# Nanobody recognition of TRAF-interacting protein with FHA domain-containing protein A

The target is TRAF-interacting protein with FHA domain-containing protein A, from *Sorex*.

Target sequence: MSYFEEADTEETVTCLQMTLYHPSQQQNEIFQSIKFYNREKLPSSEVVRFGRNSSICRYTFQDRQVSRVQFSLQLFKKFDSSVLSFEIKNMSKKTSLLVDNKELGYLNKMDLPYRCMVRFGDYQFLLEKEDGESLEFFETQFILSPKSLSQENNWPAQKPVPEDGSYSSWCTQDSSPLEMDENEF

Starting nanobody, numbered sequentially along the chain: QVQLQESGGGLVQAGGSLRLSCAASGNLGNIIFMGWYRQAPGKEREFVASINWKGKLDYADSVKGRFTISRDNAKNTVYLQMNSLKPEDTAVYYCAVYKLSTEEPGQLLFYWGQGTQVTVSS

A model of the two together, with the target as the first chain:
Amino acid sequence: MSYFEEADTEETVTCLQMTLYHPSQQQNEIFQSIKFYNREKLPSSEVVRFGRNSSICRYTFQDRQVSRVQFSLQLFKKFDSSVLSFEIKNMSKKTSLLVDNKELGYLNKMDLPYRCMVRFGDYQFLLEKEDGESLEFFETQFILSPKSLSQENNWPAQKPVPEDGSYSSWCTQDSSPLEMDENEF
Amino acid sequence: QVQLQESGGGLVQAGGSLRLSCAASGNLGNIIFMGWYRQAPGKEREFVASINWKGKLDYADSVKGRFTISRDNAKNTVYLQMNSLKPEDTAVYYCAVYKLSTEEPGQLLFYWGQGTQVTVSS
């Protein structure tokens, strides 16, 4: 009796791609503790904290204007869903957390859409989710933006007509700078 | 470990054109993007244009339609074609390289050139 297909089956995982920008990113090494273009696999049970305190936060920023714990992400499964969703919670008493146009005060939280802009202080995070089959694991990937994400002319008056909830397979991008031919630069 | 040599700056009348070049040498593996920043007197250094490892171009809003970034991979050189120059474009222009460290995977490394002066007279 052989079940070769069971041994070769790979379960896809939900991927959260986070494109980061800060106006001081080239003059200050505020992202020094962030591993860019790296796909990191995490258990879905982890509460992922972002902040200055490296003992508590999975992702840390070397910036005194960032709270010890600035915000957190937690995965959950909605009752009628077969995929994981993200909840974001502001953990900072000092700064509000903007999710698109919604302002979250201390300990306020919301479910994240598939694509949203998260901002606090001068930090900009474009979050993009791609669904996966696994409910036990997910992946993160950080991308660096060379310029402000606000420069894409995302006016509230130009709110796009909902184009359906399907986003492209952003987190399945196979190419990375580490695979580039040296002659291309 | 990465050396950047800018050239092509100078003095030009408003409405004129200049072309900047940046030749890169040294350890050129794992480059994410190369690009241009500028710094006017008394101001913070600001993004101008970049080209990433997949060939995606990005521009500051203030230069879109006037500036064009391009690259010559054989020479490891990027160019900034600056047309319709304005006095507000007066600045020192810096070439920049962002790459990933091979020693600490995922860590960013930043390299700057020495800068080239662009002066646009009214």
């Amino acid at each position: 009796m052989s079940y070769f297909e069971e041994a070769d089956t790979e379960e896809t995982v939900t991927c959260l791609q986070m494109t980061l920008y800060h106006p001081s990113q080239q003059q200050n090494e505020i992202f020094q503790s962030i591993k860019f273009y790296n796909r990191e696999k995490l258990p879905s049970s982890e509460v992922v904290r972002f902040g200055r305190n490296s003992s508590i936060c999975r992702y840390t920023f070397q910036d005194r204007q960032v709270s010890r714990v600035q915000f957190s992400l937690q995965l959950f499964k909605k009752f009628d869903s077969s995929v994981l969703s993200f909840e974001i919670k502001n953990m900072s008493k000092k700064t509000s957390l903007l999710v698109d146009n919604k302002e979250l005060g201390y300990l306020n939280k919301m479910d994240l859409p598939y694509r949203c802009m998260v901002r606090f202080g001068d930090y900009q995070f474009l979050l993009e989710k791609e669904d996966g089959e696994s409910l036990e694991f997910f992946e993160t990937q950080f991308i660096l933006s060379p310029k402000s994400l606000s420069q894409e002319n995302n006016w509230p008056a130009q709110k796009p007509v909902p184009e359906d909830g399907s986003y492209s397979s952003w987190c399945t991008q196979d190419s990375s700078p580490l695979e580039m031919d040296e002659n291309e630069f | 470990q990465v050396q950047l040599q800018e050239s092509g700056g100078g003095l030009v009348q408003a409405g004129g054109s200049l072309r900047l070049s940046c030749a890169a040498s040294g350890n050129l593996g794992n480059i994410i993007f190369m690009g241009w920043y500028r710094q006017a007197p008394g101001k913070e250094r600001e993004f101008v244009a970049s080209i990433n490892w997949k060939g995606k171009l990005d521009y500051a809003d203030s230069v879109k339609g006037r500036f064009t970034i391009s690259r010559d991979n054989a020479k490891n050189t990027v160019y900034l074609q600056m047309n319709s120059l304005k006095p507000e474009d007066t600045a020192v222009y810096y070439c920049a390289v962002y790459k990933l460290s091979t020693e600490e995977p995922g860590q960013l490394l930043f390299y700057w050139g020495q800068g080239t002066q662009v002066t646009v007279s009214s």

All structures and outcomes here come from computation rather than experiment.

## 1. W53R and F110Y

Together, W53R in CDR2 and F110Y in CDR3 are predicted to be harmless, and the starting design remains the parent, the best so far. The pose shifts, and arginine gives up tryptophan's packing against target Pro177, Met180 and Phe185. Binder Tyr110 may compensate by meeting target Gln26 and hydrogen-bonding to the Gln25 backbone.

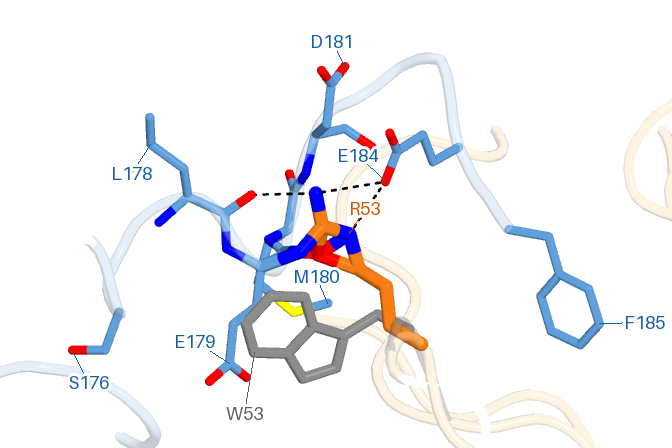
W53R, with the old side chain gray, the new one orange, and target residues including Met180 and Phe185 blue. These views use one predicted model apiece and draw its polar contacts as dashes; the description keeps to bonds found in a majority of the models.

## 2. G29F and G106I

G29F in CDR1 with G106I in CDR3 gives a better predicted binder, which becomes the parent. Glycine at 29 only grazes target Glu182, whereas phenylalanine lies against Asp181 and Glu182. Position 106 trades a backbone hydrogen bond with target Phe36 for slight contact with Leu178. Binder Arg71 and Leu108 gain hydrogen bonds to target Phe185 and Gln32, respectively. Neither substitution can be credited alone.

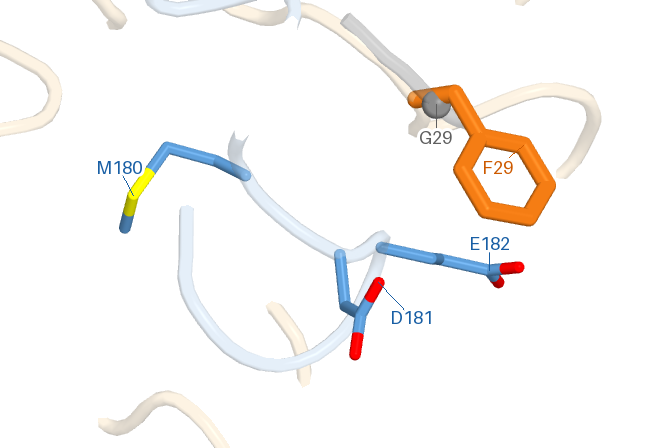
G29F beside target Met180, Asp181 and Glu182.

## 3. I32M

I32M in CDR1 is predicted to be very harmful. The parent's isoleucine rests against target Tyr37, while the new design cannot be placed reliably. Flexible methionine may be a poor replacement for a compact, branched side chain.

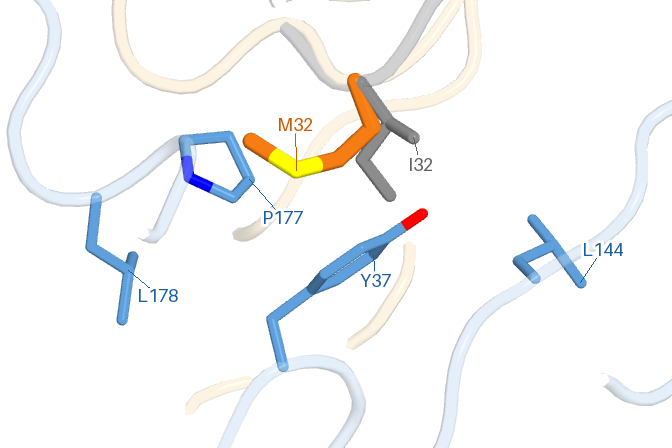
I32M overlaid on the parent's pose, near target Tyr37 and Leu144.

## 4. F29N and L108F

With F29N and the CDR3 substitution L108F, the design is a far poorer predicted binder. In the parent, Phe29 meets target Asp181 and Glu182, and Leu108 fits against target Phe36 and Leu144. No dependable pose emerges to distinguish lost packing at 29 from crowding at 108.

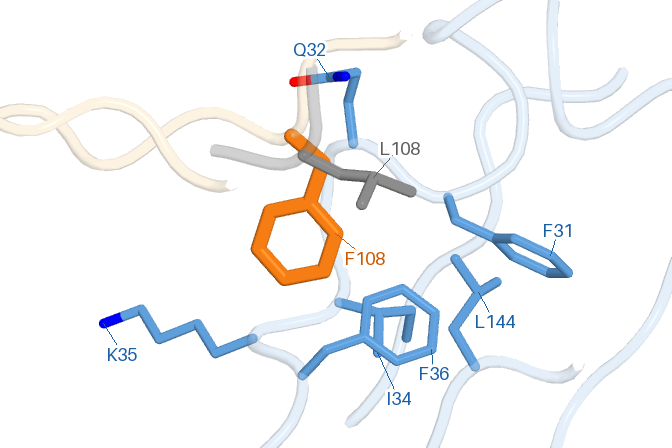
L108F overlaid on the parent's pose, among target Phe31, Phe36 and Leu144.

## 5. Y98L

Y98L in CDR3 is predicted to be harmful. Tyrosine contacts target Gln25, Gln26 and Leu144 and hydrogen-bonds to the glutamines' backbone. Leucine keeps only Leu144, suggesting that this partly polar site rewards tyrosine's reach and hydroxyl group.

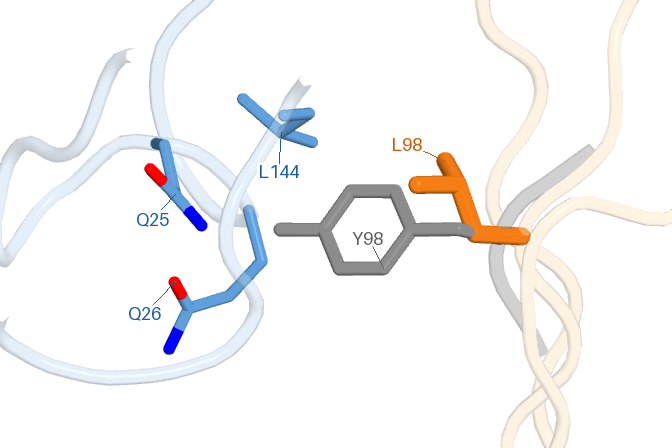
Y98L with target Gln25, Gln26 and Leu144.

## 6. W53M

W53M yields a poorer predicted binder. Tryptophan's broad ring covers Ser176, Pro177 and Met180 in the target's C-terminal tail, but methionine finds no lasting partner. The pose shifts, and binder Phe29 and Asn30 also lose their tail contacts, so the ring may steady this arrangement.

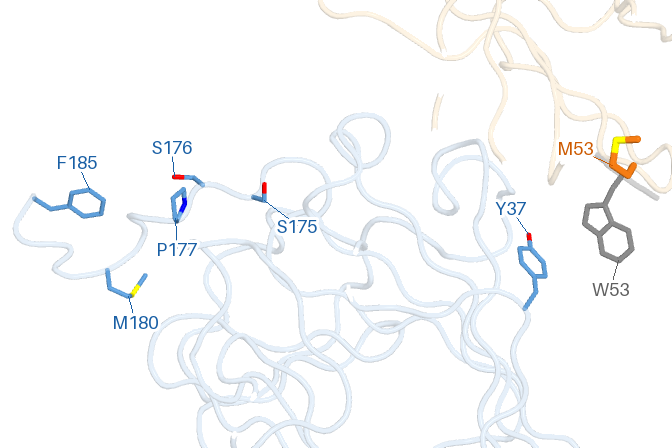
W53M near target Ser176, Pro177 and Met180.

## 7. F29G and W53F

Combining F29G with W53F is predicted to be very harmful. Glycine gives up the packing against target Asp181 and Glu182, and binder residue 53 moves from the tail to target Tyr37. In the shifted pose, binder Asn30, Ile31 and Met34 lose tail contacts too.

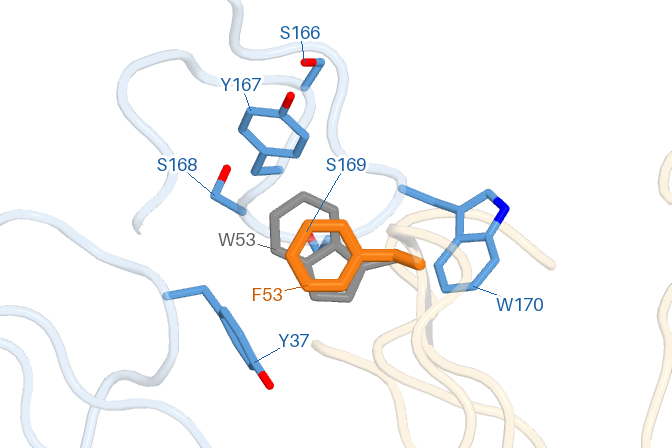
W53F with the parent overlaid on the new pose, near target Tyr37, Tyr167 and Trp170.

## 8. W53F

W53F alone makes a far poorer predicted binder. Phenylalanine again settles against target Tyr37 as the pose shifts. Binder Gln107 gains contact with target Gln32, but CDR1 loses contacts with target Asp181, Leu178 and Phe185. An aromatic ring as such is apparently insufficient to replace tryptophan in this parent.

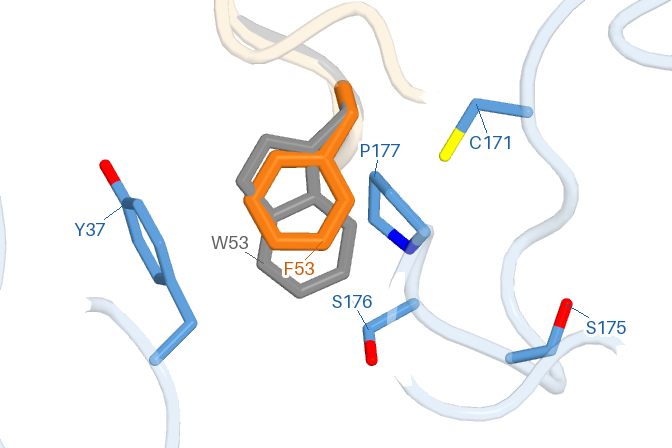
W53F with the parent overlaid on the new pose, near target Tyr37, Cys171 and Pro177.

## 9. L28F

The CDR1 substitution L28F is predicted to be harmful. Leucine touches target Glu182, whereas phenylalanine makes no consistent contact. Binder Phe29 also loses target Asp181, and binder Ile51 loses target Phe185, so the bulkier ring may disturb packing along the tail.

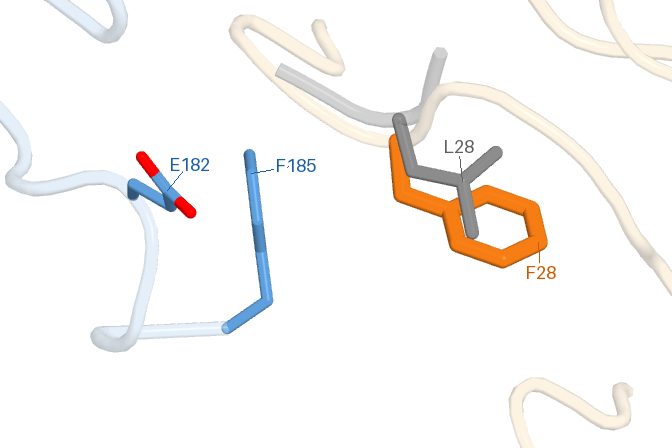
L28F beside target Glu182 and Phe185.

## 10. I32Y and S101I

A far poorer predicted binder results from I32Y with S101I in CDR3. The parent's Ile32 contacts target Tyr37, while its Ser101 has no regular partner. The new design's placement is uncertain. A preference for isoleucine at 32 would agree with design 3, but S101I may contribute.

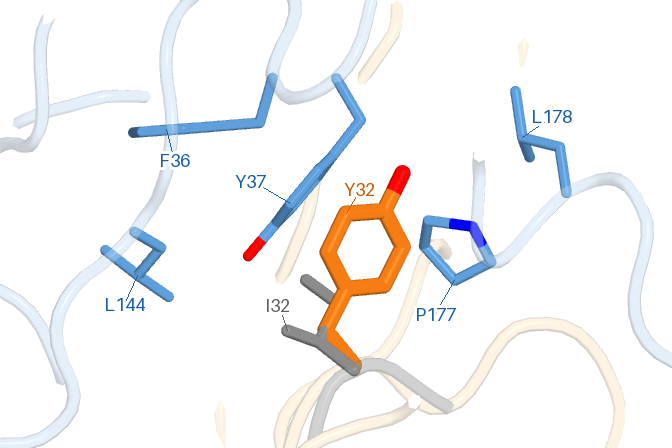
I32Y overlaid on the parent's pose, near target Phe36, Tyr37 and Leu144.

## 11. F29L and W53F

F29L paired with W53F is predicted to be harmful. The pose shifts, binder Leu29 fails to hold target Asp181 and Glu182, and binder Phe53 again leaves the tail for target Tyr37. The contacts do not explain why the penalty is smaller than for W53F alone.

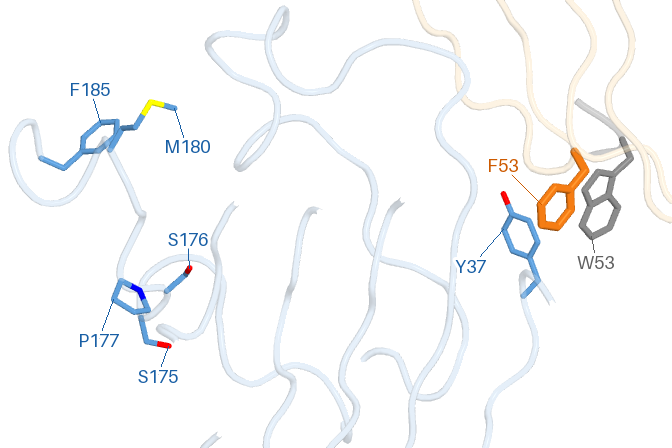
W53F among target Tyr37, Pro177, Met180 and Phe185.

## 12. F33W

With F33W in CDR1, the design is a poorer predicted binder. Phenylalanine spans target Leu144 and Pro146, but tryptophan retains only Pro146, and the shifted pose sheds tail contacts. The larger ring may fit this hydrophobic patch badly.

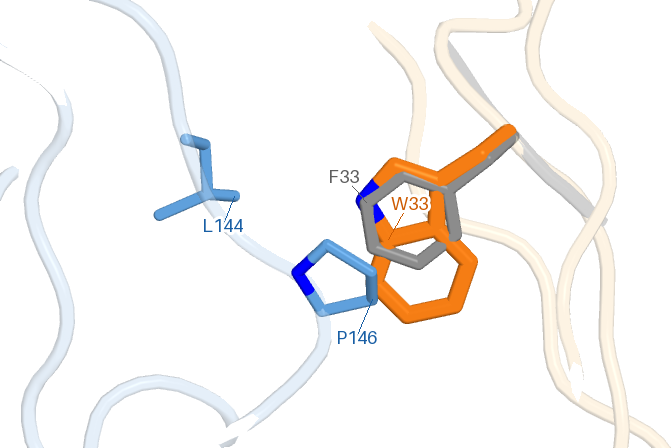
F33W with the parent overlaid on the new pose, beside target Leu144 and Pro146.

## 13. G26V and F29Y

G26V and F29Y, both in CDR1, are together predicted to be very harmful. The parent's Gly26 brushes target Glu182, which its Phe29 also contacts. Valine could restrict the loop, or tyrosine's hydroxyl could be hard to accommodate, but without a trustworthy pose the cause stays open.

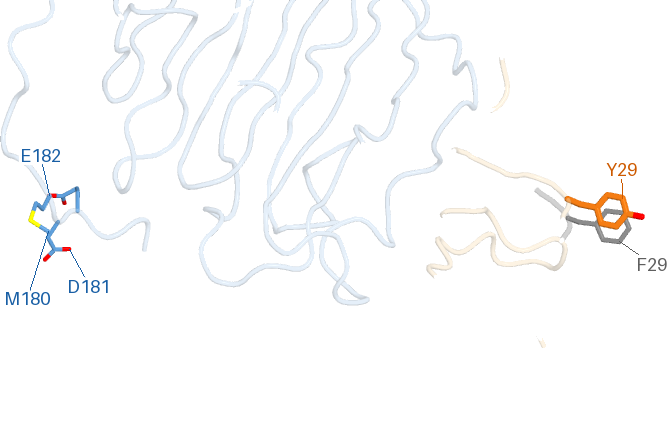
F29Y near target Met180, Asp181 and Glu182.

## 14. S50G and F110L

The design carrying S50G in CDR2 and F110L is a far poorer predicted binder. In the parent, Ser50 meets target Pro146 and binder Phe110 meets target Gln26. Both substitutions shrink a contacting side chain and may remove support, though the resulting pose is too uncertain to tell.

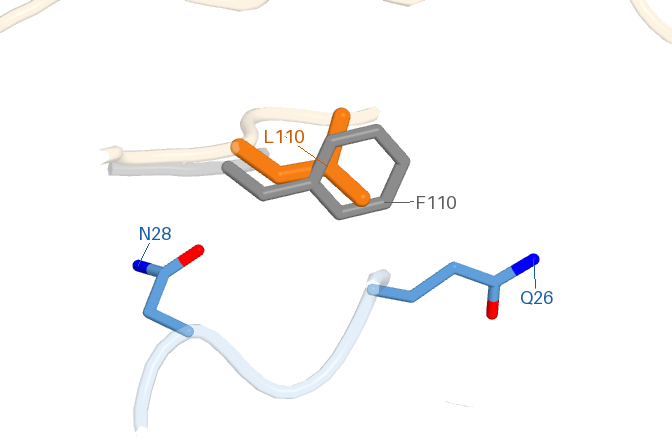
F110L beside target Gln26 and Asn28.

## 15. F33I

F33I is predicted to be helpful and joins G29F and G106I in the parent. Isoleucine keeps both target Leu144 and Pro146, suggesting, together with F33W, that this patch favors a compact hydrophobic group. The pose also shifts, which may contribute: binder Ile31, Met34 and Arg71 gather against target Trp170, while binder Phe29 and Asn30 lose their tail contacts.

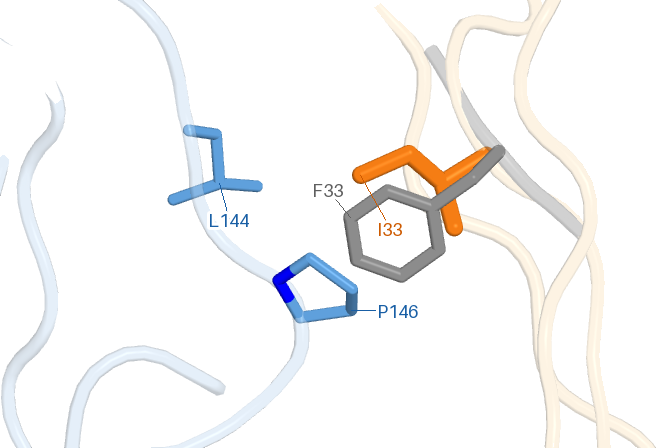
F33I with the preceding parent overlaid on the new pose, beside target Leu144 and Pro146.

## 16. L108M

L108M produces a far poorer predicted binder. Methionine retains target Phe36 and Leu144 and adds Tyr37, but the nanobody adopts a different pose. Leucine's branched shape may matter more here than extra reach.

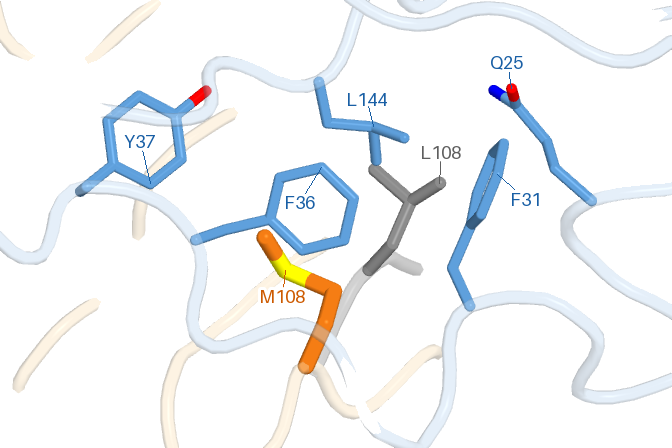
L108M among target Phe31, Phe36, Tyr37 and Leu144.

## 17. W53V and Q107L

W53V with Q107L in CDR3 gives a better predicted binder, and both are kept. Position 53 exchanges target Cys171 and Phe185 for Tyr37, while binder Leu107 lies against target Gln32, which glutamine only skims. As the pose shifts, binder Asn52 hydrogen-bonds to target Tyr37 and binder Ile32 reaches target Phe36, although CDR1 contacts with target Trp170 disappear. Closer packing along the target's Gln32–Tyr37 loop may outweigh that loss, but neither substitution is tested alone.

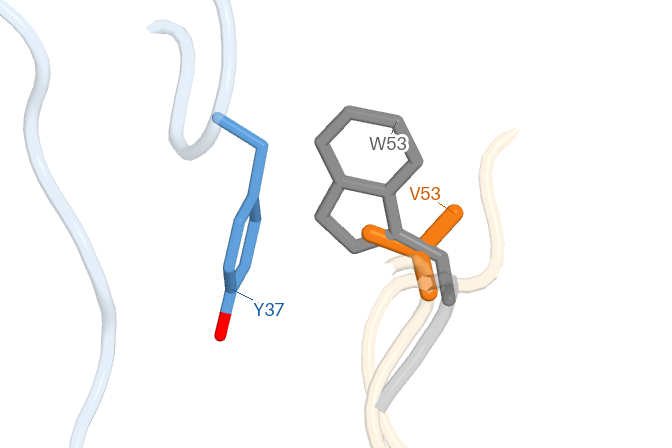
W53V with the preceding parent overlaid on the new pose, beside target Tyr37.

## What the predictions favor

Design 17 is the best overall. Carrying G29F, F33I, W53V, G106I and Q107L, it is a far better predicted binder than the start, with a confidently modelled interface.

Final sequence: QVQLQESGGGLVQAGGSLRLSCAASGNLFNIIIMGWYRQAPGKEREFVASINVKGKLDYADSVKGRFTISRDNAKNTVYLQMNSLKPEDTAVYYCAVYKLSTEEPILLLFYWGQGTQVTVSS

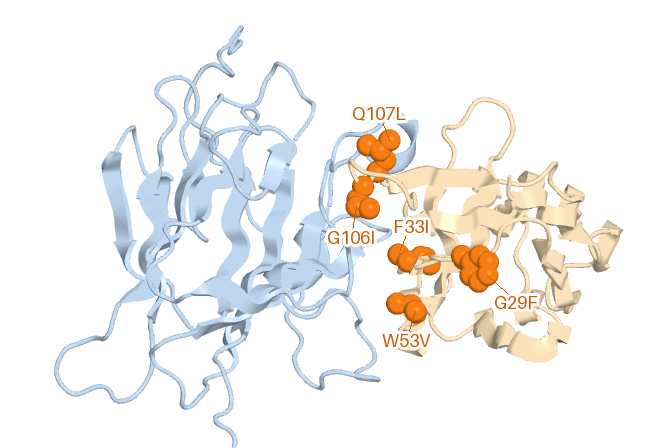
The final complex, with the target pale blue, the binder pale orange and side chains that differ from the start as orange spheres.

The predictions favor branched hydrophobic side chains on the surface formed by target Phe36, Tyr37, Leu144 and Pro146. Binder Ile32, Ile33 and Leu108 supply them, with its Phe47 and Ser50 adding support at target Pro146. The target's helical Gln25 and Gln26 suit aromatic packing combined with hydrogen bonding, provided by binder Tyr98 alongside its Phe110 and framework Tyr37. Binder Asn52, Val53, Leu100, Ile106 and Leu107 line the target's Gln32–Tyr37 loop, though their separate contributions are untested.

The substitutions to avoid are methionine at binder positions 32 or 108, tryptophan at 33, leucine at 98 and phenylalanine at 28. Position 53 appears to depend on context: methionine and phenylalanine are disfavored while tryptophan holds the target's tail, yet valine belongs to the best design, together with Ile33 and Leu107. Tail contacts vary between poses and are absent from the final interface, so the predictions point to a close fit around target Gln25–Tyr37 and Leu144–Lys147 as the firmer basis for design.